Engineer: What is the target here, and what does the starting binder look like?

Analyst: The target is the endoribonuclease YbeY from a Candidatus Fermentithermobacillaceae bacterium, possibly one domain of it. The binder is a 90-residue minibinder. Everything said here about structure and outcome is a likely but unverified prediction from a structural model, not a measurement.

Target: MSDLAVELVCMCLEREGRGDRRWEVSVLFTSDAFIAELNREYRGIDGPTDVLSFALSEGEDSGFNEIEGMPDVLGDIVISLDTARAQARSAGKTLEEEIGLLLTHGTLHLLGYDHDTPPKEAAMWGRQDEILSAHFSGKRT
Starting binder: INVQILNEEDEKKILKLIKENKETIEELAEEPLKGIKRERELIKINDEIAIQIDIVPSKKGGKKKYKARVRLYLLENKLKVPLVPVRFYQ

This is the structural model for those sequences.
């Protein structure tokens, strides 16, 4: 789980042209109950969700962090393992493949991607496919 | 890159602490820049938790604006839980 998250987040950053900086990214895996409580308390939404993103910098260059040499904070990703399991079963995918999708999706959101228009949706899906294909096809031993 | 996996015990403890400190968390999230001088600050609430605030400038608007992240920091084991959605502030 942790190795998968590190590999995919790093791959996202490299493929999005952000690999030459140090970024702070946090990934938190939780239950449905926990993520549902965060949704209810802070977003006014009932029920669990598969992923929450807390996009802070969106990959923008602040200038000050480069001068000071400190890592920039990209943001946080929260993933429900319970929802990921259910979605993997429903889609006929492994849990690892589904978590990989959610990690990639969440990281692109941290970088400022959205999917509120068809062109943006297609661009985001295309980037997700590229990253997931590179990661999972490279997993041969 | 920091990866954390919450077990049931930690989840229950964190939810309890959020509820017990809800008013303080909301006050800090309402005006993150109030009284702070740095882009990252850790505000100890008690012996169990602190609130971590991270701020970045925003390039939107005529007035200087910023975005802030507010996380619960569990002092015992250094777990960090994002709480409040990232918002734009004035």
């Amino acid at each position: 789980m942790s190795d998968l998250a590190v590999e995919l987040v790093c791959m996202c950053l490299e493929r999005e042209g952000r690999g030459d900086r140090r970024w702070e990214v946090s990934v938190l895996f939780t239950s449905d109950a926990f993520i549902a409580e965060l949704n209810r308390e802070y977003r006014g939404i009932d029920g669990p969700t598969d992923v929450l993103s807390f996009a802070l910098s969106e990959g923008e260059d602040s200038g000050f962090n480069e001068i000071e040499g400190m890592p920039d904070v990209l943001g946080d990703i929260v993933i429900s393992l319970d929802t990921a399991r259910a979605q993997a079963r429903s889609a006929g995918k492994t849990l690892e493949e589904e978590i990989g999708l959610l990690l990639t999706h969440g990281t692109l959101h941290l970088l400022g991607y959205d999917h509120d228009t068809p062109p943006k949706e297609a661009a985001m899906w295309g980037r997700q496919d590229e990253i997931l294909s590179a990661h999972f096809s490279g997993k041969r031993t | 890159i920091n990866v954390q996996i919450l077990n049931e015990e930690d989840e229950k403890k964190i939810l309890k602490l959020i509820k017990e400190n809800k008013e303080t968390i909301e006050e800090l999230a309402e005006e993150p820049l109030k009284g702070i001088k740095r882009e990252r600050e850790l505000i100890k609430i008690n012996d169990e938790i602190a609130i971590q605030i991270d701020i970045v400038p925003s390039k939107k608007g005529g007035k200087k604006k910023y975005k802030a992240r507010v996380r619960l920091y569990l002092l015992e084991n250094k777990l960090k839980v994002p709480l409040v959605p990232v918002r734009f502030y004035q």

Engineer: How does the starting design sit?

Analyst: The binder's first strand pairs, backbone to backbone, with the target strand running through Val25, Val27 and Phe29. Beside it, binder Ile1 reaches the target's greasy Val6, Val9 and Cys10. The first binder helix lies over target Phe34, Glu37, Glu41 and Tyr42. Further along, binder Lys67, Arg69 and Arg71 face target Glu24, Glu58 and Asp76, and the C-terminal loop covers Tyr42, Arg43 and Phe54 to Leu56.

Engineer: Start with that C-terminal loop. What does Pro85→Ala do?

Analyst: It is predicted to be tolerated, ranking about level, so the starting design stays the running best. Pro85 rests on target Tyr42 and Arg43; the smaller Ala85 loses both and only grazes Phe54 and Ala55. The proline's contacts seem to contribute little.

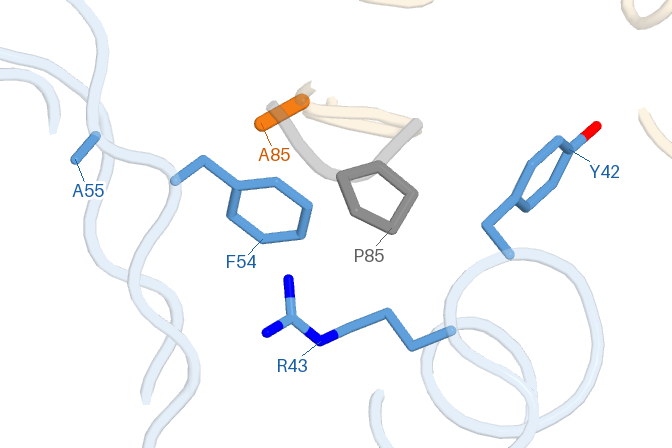
Close-up of Pro85→Ala, with the old side chain gray, the new one orange, and target Tyr42, Arg43, Phe54 and Ala55 blue. Dashes in these pictures mark polar contacts in a single prediction; the text counts only contacts that most of the models share.

Engineer: The next round pairs Glu11→Asp, in the first helix, with Ala68→Phe, in strand 4. How does it fare?

Analyst: The pair is predicted to be severely damaging and is dropped. In the running best, Glu11 hydrogen-bonds to target Ser31 and its backbone and touches Phe34, while Ala68 only brushes Leu56. With both mutations, the model no longer places the binder confidently, so there are no new contacts to read. Aspartate is shorter and phenylalanine much bulkier, but the round can't say which does the harm.

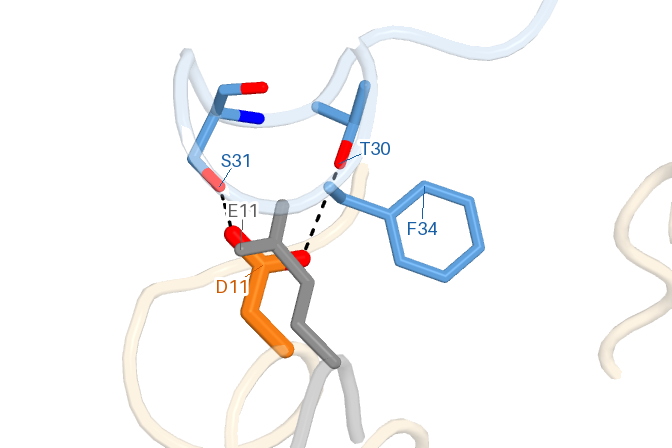
Close-up of Glu11→Asp, with target Thr30, Ser31 and Phe34.

Engineer: Now Val3→Trp in the first strand, together with Lys59→Tyr in strand 3?

Analyst: Predicted binding is essentially unchanged, and the running best stays. Val3 sits against target Ser2, Ala5 and Phe29; Trp3 keeps Ser2 and Phe29 but trades Ala5 for Val27. Lys59 has only a faint contact with Asp61, whereas Tyr59 lies against Phe64. Binder Gln4 loses its contact with Leu28. These gains and losses may roughly cancel.

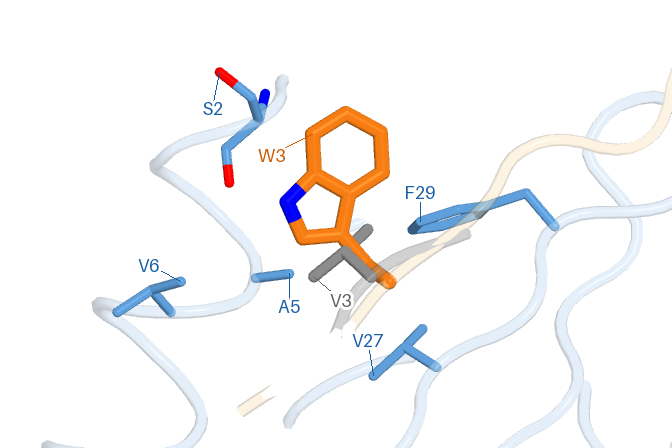
Close-up of Val3→Trp, with target Ser2, Ala5, Val6, Val27 and Phe29.

Engineer: What about two helix mutations at once, Leu15→Tyr and Ile25→Leu?

Analyst: Together they rank lower, so neither is kept. Leu15 packs against target Phe34 and Glu37, but Tyr15 holds only Glu37. Ile25's slight touch on Tyr42 disappears as leucine. Elsewhere, Ile18 lets go of Tyr42, and the salt bridges from Lys22 to Glu41 and Lys67 to Glu58 are lost. Less greasy contact with Phe34 may contribute, though the two changes aren't separated.

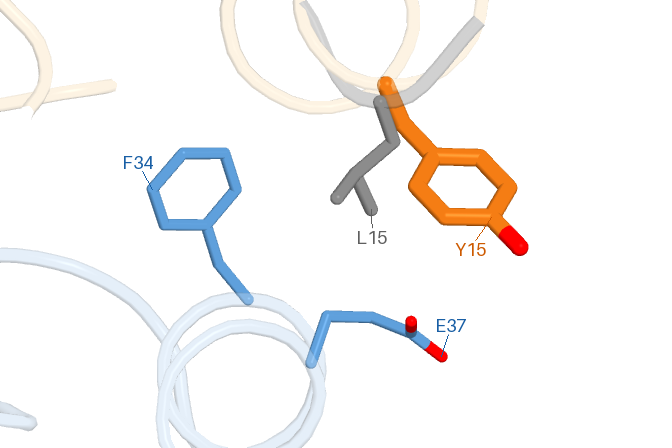
Close-up of Leu15→Tyr, with target Phe34 and Glu37.

Engineer: And Val81→Ile, in the binder's fifth strand?

Analyst: This one ranks about even with the running best, which is retained. Both side chains pack on target Leu28 and Phe34. Isoleucine is only slightly larger and just as greasy, which probably explains the small effect.

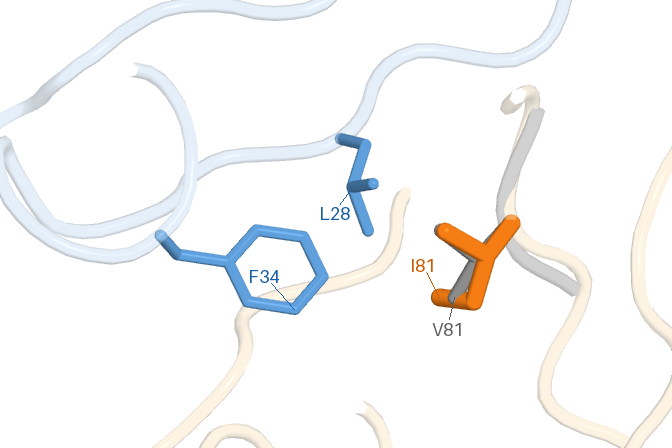
Close-up of Val81→Ile, with target Leu28 and Phe34.

Engineer: Asn2→Trp is a much bigger jump, in the strand that pairs with the target. Does it matter?

Analyst: Not noticeably: it is predicted to be tolerated, and the running best is unaltered. Residue 2 bonds through its backbone to target Val25 and Val27, and those bonds survive. Trp2 also adds a contact with Ser26. The position probably depends more on its backbone than its side chain.

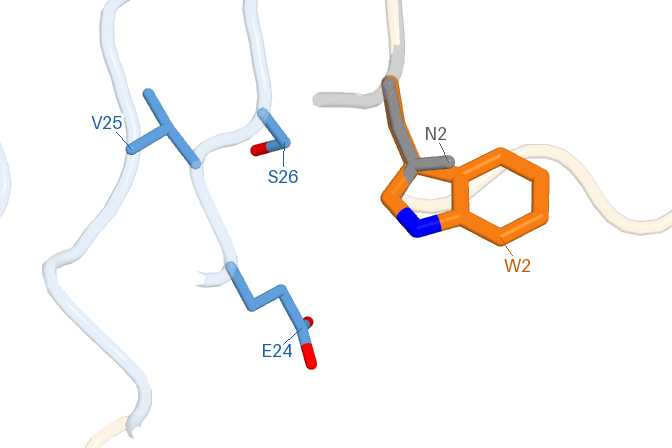
Close-up of Asn2→Trp, with target Glu24, Val25 and Ser26.

Engineer: Back in the C-terminal loop, what does Val84→Met bring?

Analyst: Predicted affinity is about the same, so Val84 remains. Valine and methionine both lie against target Tyr42, as two greasy side chains might. Binder Arg69 loses its salt bridge with Glu24, without a clear cost in the ranking.

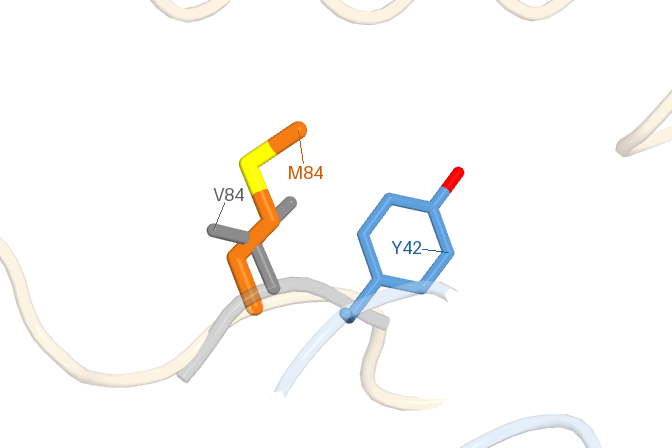
Close-up of Val84→Met, with target Tyr42.

Engineer: Leu6→Trp comes next, where the first strand runs into a loop. What happens?

Analyst: The design is expected to be a far weaker binder, and the mutation is rejected. Leu6 nestles against target Leu28, Thr30 and Phe34 while its backbone bonds to Phe29. With Trp6 the model finds no arrangement it trusts. Tryptophan's bulk may simply be too much for this spot.

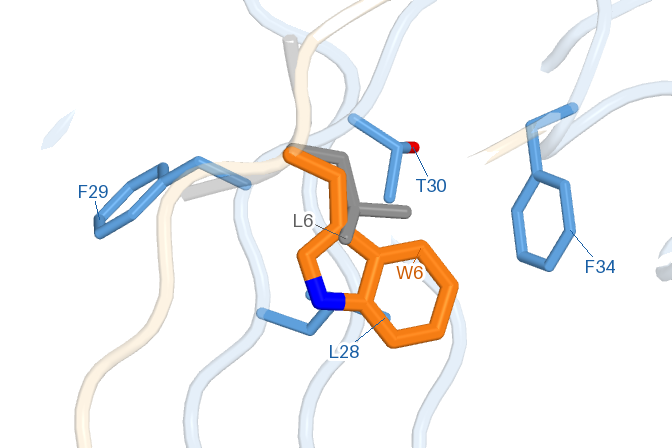
Close-up of Leu6→Trp, with target Leu28, Phe29, Thr30 and Phe34.

Engineer: Arg69→Leu removes a charge from strand 4, opposite acidic residues. How does that rank?

Analyst: Higher: it is predicted to be advantageous and becomes the running best. Arg69 forms salt bridges with target Glu24 and Asp76 and also touches Leu56. Leu69 gives up the salt bridges, keeps Leu56 and adds Phe54 and Gly75. Neighboring Arg71 loses its links to Glu24 and Ser26 but still pairs with Asp76. Greasy contact appears to be worth more here than the extra charge pairing.

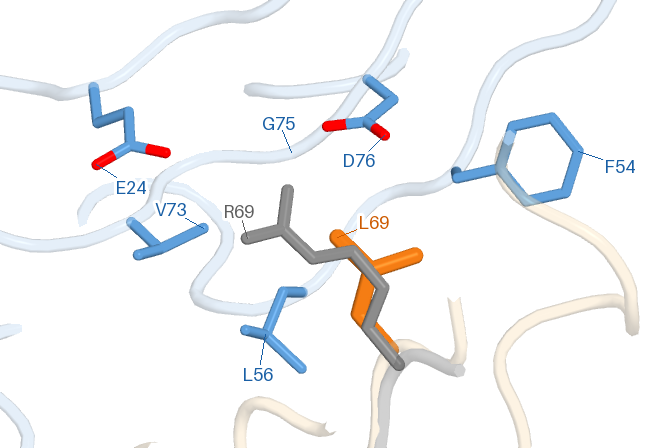
Close-up of Arg69→Leu, with target Glu24, Phe54, Leu56, Val73, Gly75 and Asp76.

Engineer: With Leu69 in place, try Ile1→Met at the N-terminus plus Ser58→Lys in strand 3.

Analyst: The pair ranks higher again, and both mutations are carried forward. Ile1 packs on target Val6, Val9, Cys10 and Val25; Met1 leaves Cys10 but reaches Ala5 and Val27. Ser58 has no steady contact, while Lys58 pairs with Glu60 and bonds to the backbone of Ser57. Opposite charges plausibly help at Glu60, but the credit can't be divided between the two changes.

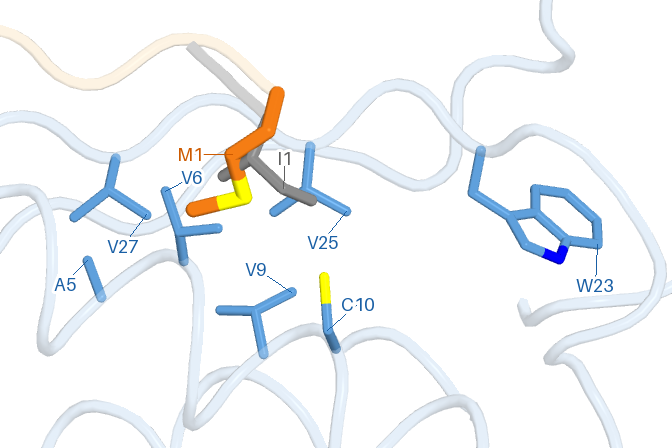
Close-up of Ile1→Met, with target Ala5, Val6, Val9, Cys10, Trp23, Val25 and Val27.

Engineer: Position 6 again, this time Leu6→Asn. Is a small polar residue acceptable?

Analyst: It is predicted to be tolerated, with no real change in rank, so Leu6 stays. Asn6 drops the side-chain contacts with target Leu28, Thr30 and Phe34 but keeps the backbone bond to Phe29. Binder Asn2 gains a hydrogen bond to Ser26. Losing the greasy contacts costs little here, which suggests that tryptophan's problem is its size.

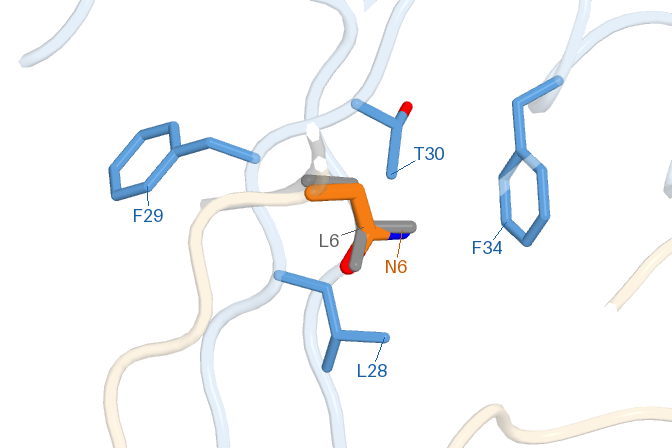
Close-up of Leu6→Asn, with target Leu28, Phe29, Thr30 and Phe34.

Engineer: At the N-terminus, would an aromatic do? Met1→Phe?

Analyst: Predicted binding is reduced, and Met1 is kept. Phe1 still packs on target Val6, Val9 and Val25 and picks up Cys10, but it loses the Ala5 and Val27 contacts that Met1 makes. The rigid ring may fit this greasy patch less well than methionine's flexible chain.

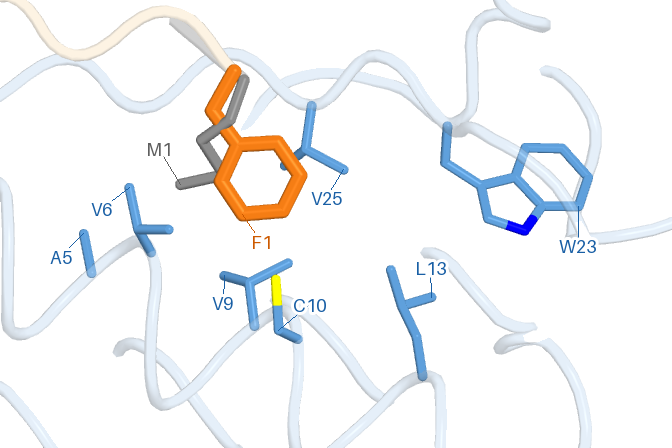
Close-up of Met1→Phe, with target Ala5, Val6, Val9, Cys10, Leu13, Trp23 and Val25.

Engineer: What does trimming the helix with Ile14→Val do?

Analyst: Little: the variant ranks alongside the running best, which doesn't change. Either side chain packs on target Phe34. Around it, binder Ile25 loses Tyr42 while Pro85 gains it. Valine is slightly smaller but still greasy, which likely suffices.

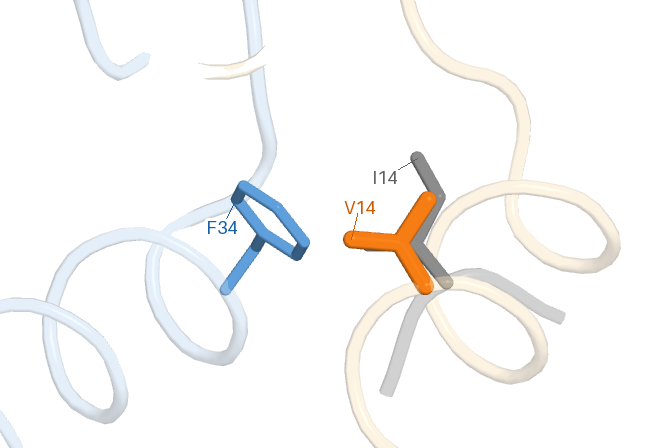
Close-up of Ile14→Val, with target Phe34.

Engineer: Now Asp54→Asn in strand 3 together with Pro85→Ile in the C-terminal loop?

Analyst: This pair is predicted to be damaging and isn't adopted. The binder shifts on the target. Asp54 barely meets Leu56 and Val73, while Asn54 packs on Leu56; residue 85 moves from Arg43 to Phe54. Ile18 and Ile25 both lose Tyr42, though Arg71 regains its salt bridge with Glu24. The contacts give no clear reason for the drop, and this round alone can't assign it.

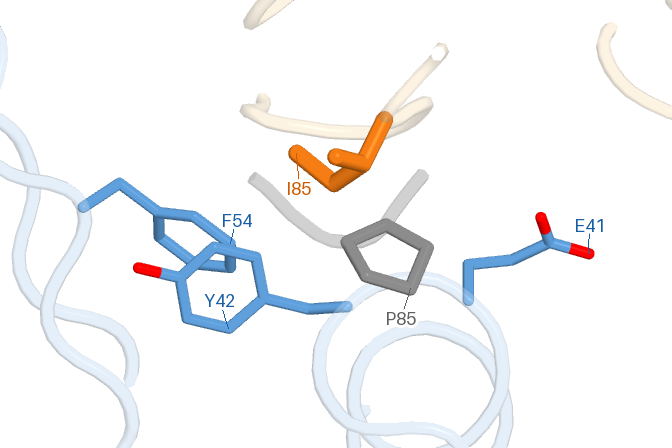
Close-up of Pro85→Ile, with the old binder laid onto the new pose and target Glu41, Tyr42 and Phe54 drawn.

Engineer: Then what does Pro85→Ile do by itself?

Analyst: Alone, it leaves predicted affinity about where it was, and Pro85 stays. Ile85 again swaps target Arg43 for Phe54, while neighboring Val86 loses Phe54, Ala55 and Leu56. So the previous round's drop seems to need Asp54→Asn, either by itself or in combination with Ile85.

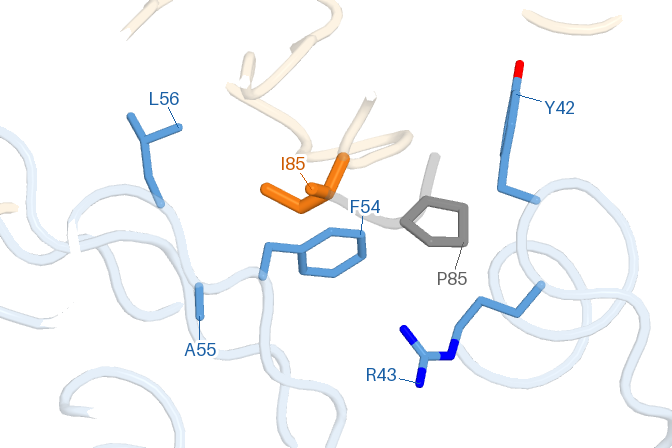
Close-up of Pro85→Ile, with target Tyr42, Arg43, Phe54, Ala55 and Leu56.

Engineer: Back to the pairing strand: Asn2→Ser?

Analyst: It ranks on a par with the running best, so Asn2 remains. Ser2 keeps the backbone bonds to target Val25 and Val27 and the contact with Ser26. As with tryptophan here, the backbone pairing is unaffected, which may be why the side chain matters so little.

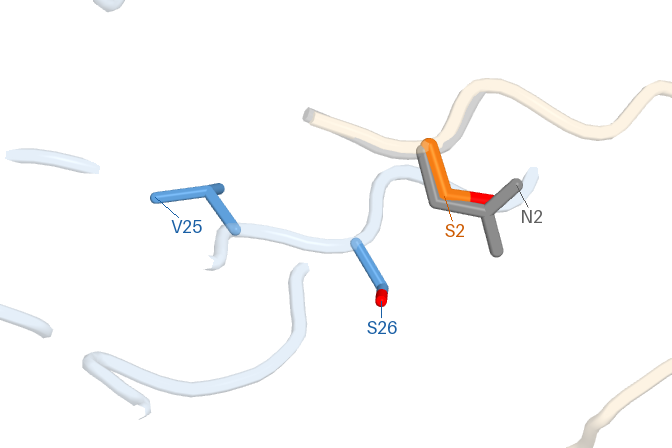
Close-up of Asn2→Ser, with target Val25 and Ser26.

Engineer: And the largest aromatic at the N-terminus, Met1→Trp?

Analyst: It ranks far lower, and Met1 holds its place. Trp1 touches target Val6, Val9, Cys10 and Val25, the same set as Phe1, and likewise misses Ala5 and Val27. The contact lists don't explain why it fares even worse than phenylalanine; its greater bulk is a plausible cause.

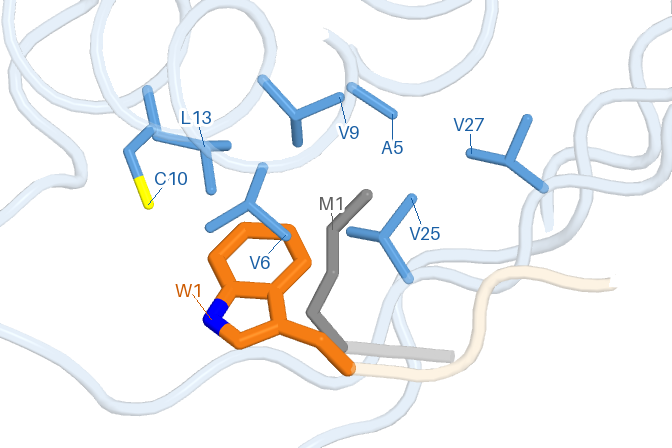
Close-up of Met1→Trp, with target Ala5, Val6, Val9, Cys10, Leu13, Val25 and Val27.

Engineer: What if Ile18→Tyr and Leu83→Ile both change the surface around target Tyr42?

Analyst: Together they are predicted to be tolerated, with no gain, so neither is taken up. Ile18 and Leu83 both pack on Tyr42. Tyr18 turns to Glu41 instead, with a hydrogen bond, and Ile83 only skims Leu38 and Glu41. Ile25 and Val84 also lose Tyr42. The new polar contact may offset some of that loss.

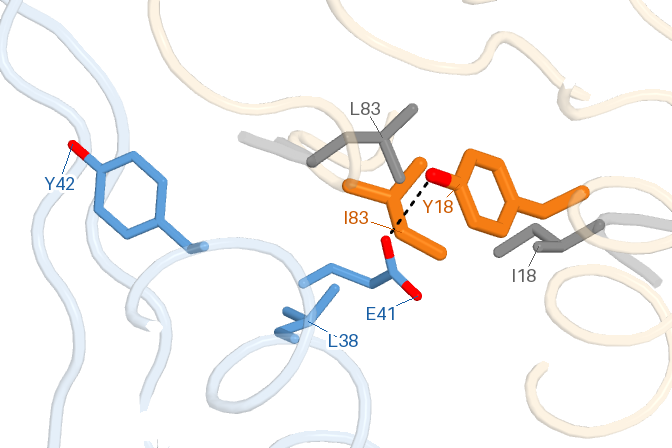
Close-up of Ile18→Tyr and Leu83→Ile, with target Leu38, Glu41 and Tyr42.

Engineer: And the helix pair Leu15→Met with Lys22→Met?

Analyst: Predicted binding is unchanged, and the running best stands. Met15 keeps both of Leu15's contacts, target Phe34 and Glu37. Met22 loses Lys22's salt bridge with Glu41, and Ile18 loses Tyr42. Methionine is a similarly greasy stand-in for leucine, and that salt bridge seems to add little.

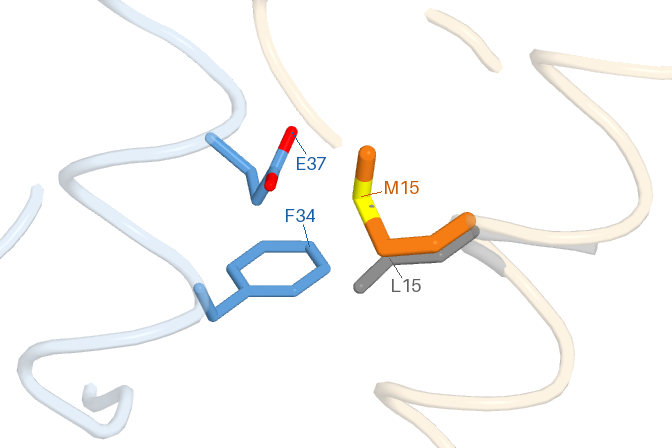
Close-up of Leu15→Met, with target Phe34 and Glu37.

Engineer: Which design comes out on top overall?

Analyst: The one carrying Arg69→Leu, Ile1→Met and Ser58→Lys. It ranks far higher than the starting design, and the model is confident in its predicted interface.

Final design: MNVQILNEEDEKKILKLIKENKETIEELAEEPLKGIKRERELIKINDEIAIQIDIVPKKKGGKKKYKALVRLYLLENKLKVPLVPVRFYQ

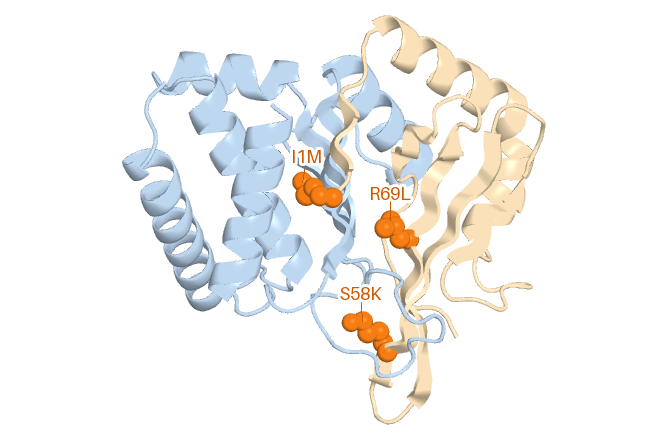
The whole final complex, with the target pale blue, the binder pale orange, and the side chains that differ from the start as orange spheres.

Engineer: So what does this target want from a binder?

Analyst: The predictions favor a first strand that pairs through its backbone with target Val25, Val27 and Phe29. At position 2 in that strand, asparagine, serine and tryptophan all serve.

Position 1 needs a greasy, non-aromatic side chain against Val6, Val9 and Val25. Methionine is in the best design, though its edge over isoleucine was never isolated; phenylalanine is worse and tryptophan far worse. Position 6 accepts leucine or asparagine but not tryptophan.

Position 69 favors leucine over arginine, facing Phe54, Leu56 and Gly75. This is the clearest single gain. Nearby, Arg71 still pairs with Asp76. A lysine at 58 suits acidic Glu60, but its benefit is tied to the change at position 1.

On the helix, greasy residues at 14 and 15 suit Phe34. Leucine or methionine works at 15, while tyrosine there is doubtful, having been tried only alongside another change. Around Tyr42 and Arg43, positions 84 and 85 are forgiving.

Two cautions remain. Keeping Asp54 looks wise, since its change to asparagine lowered the ranking in the only pair that included it. Keeping Glu11 and Ala68 does too, because changing both was severely damaging, with the culprit unknown.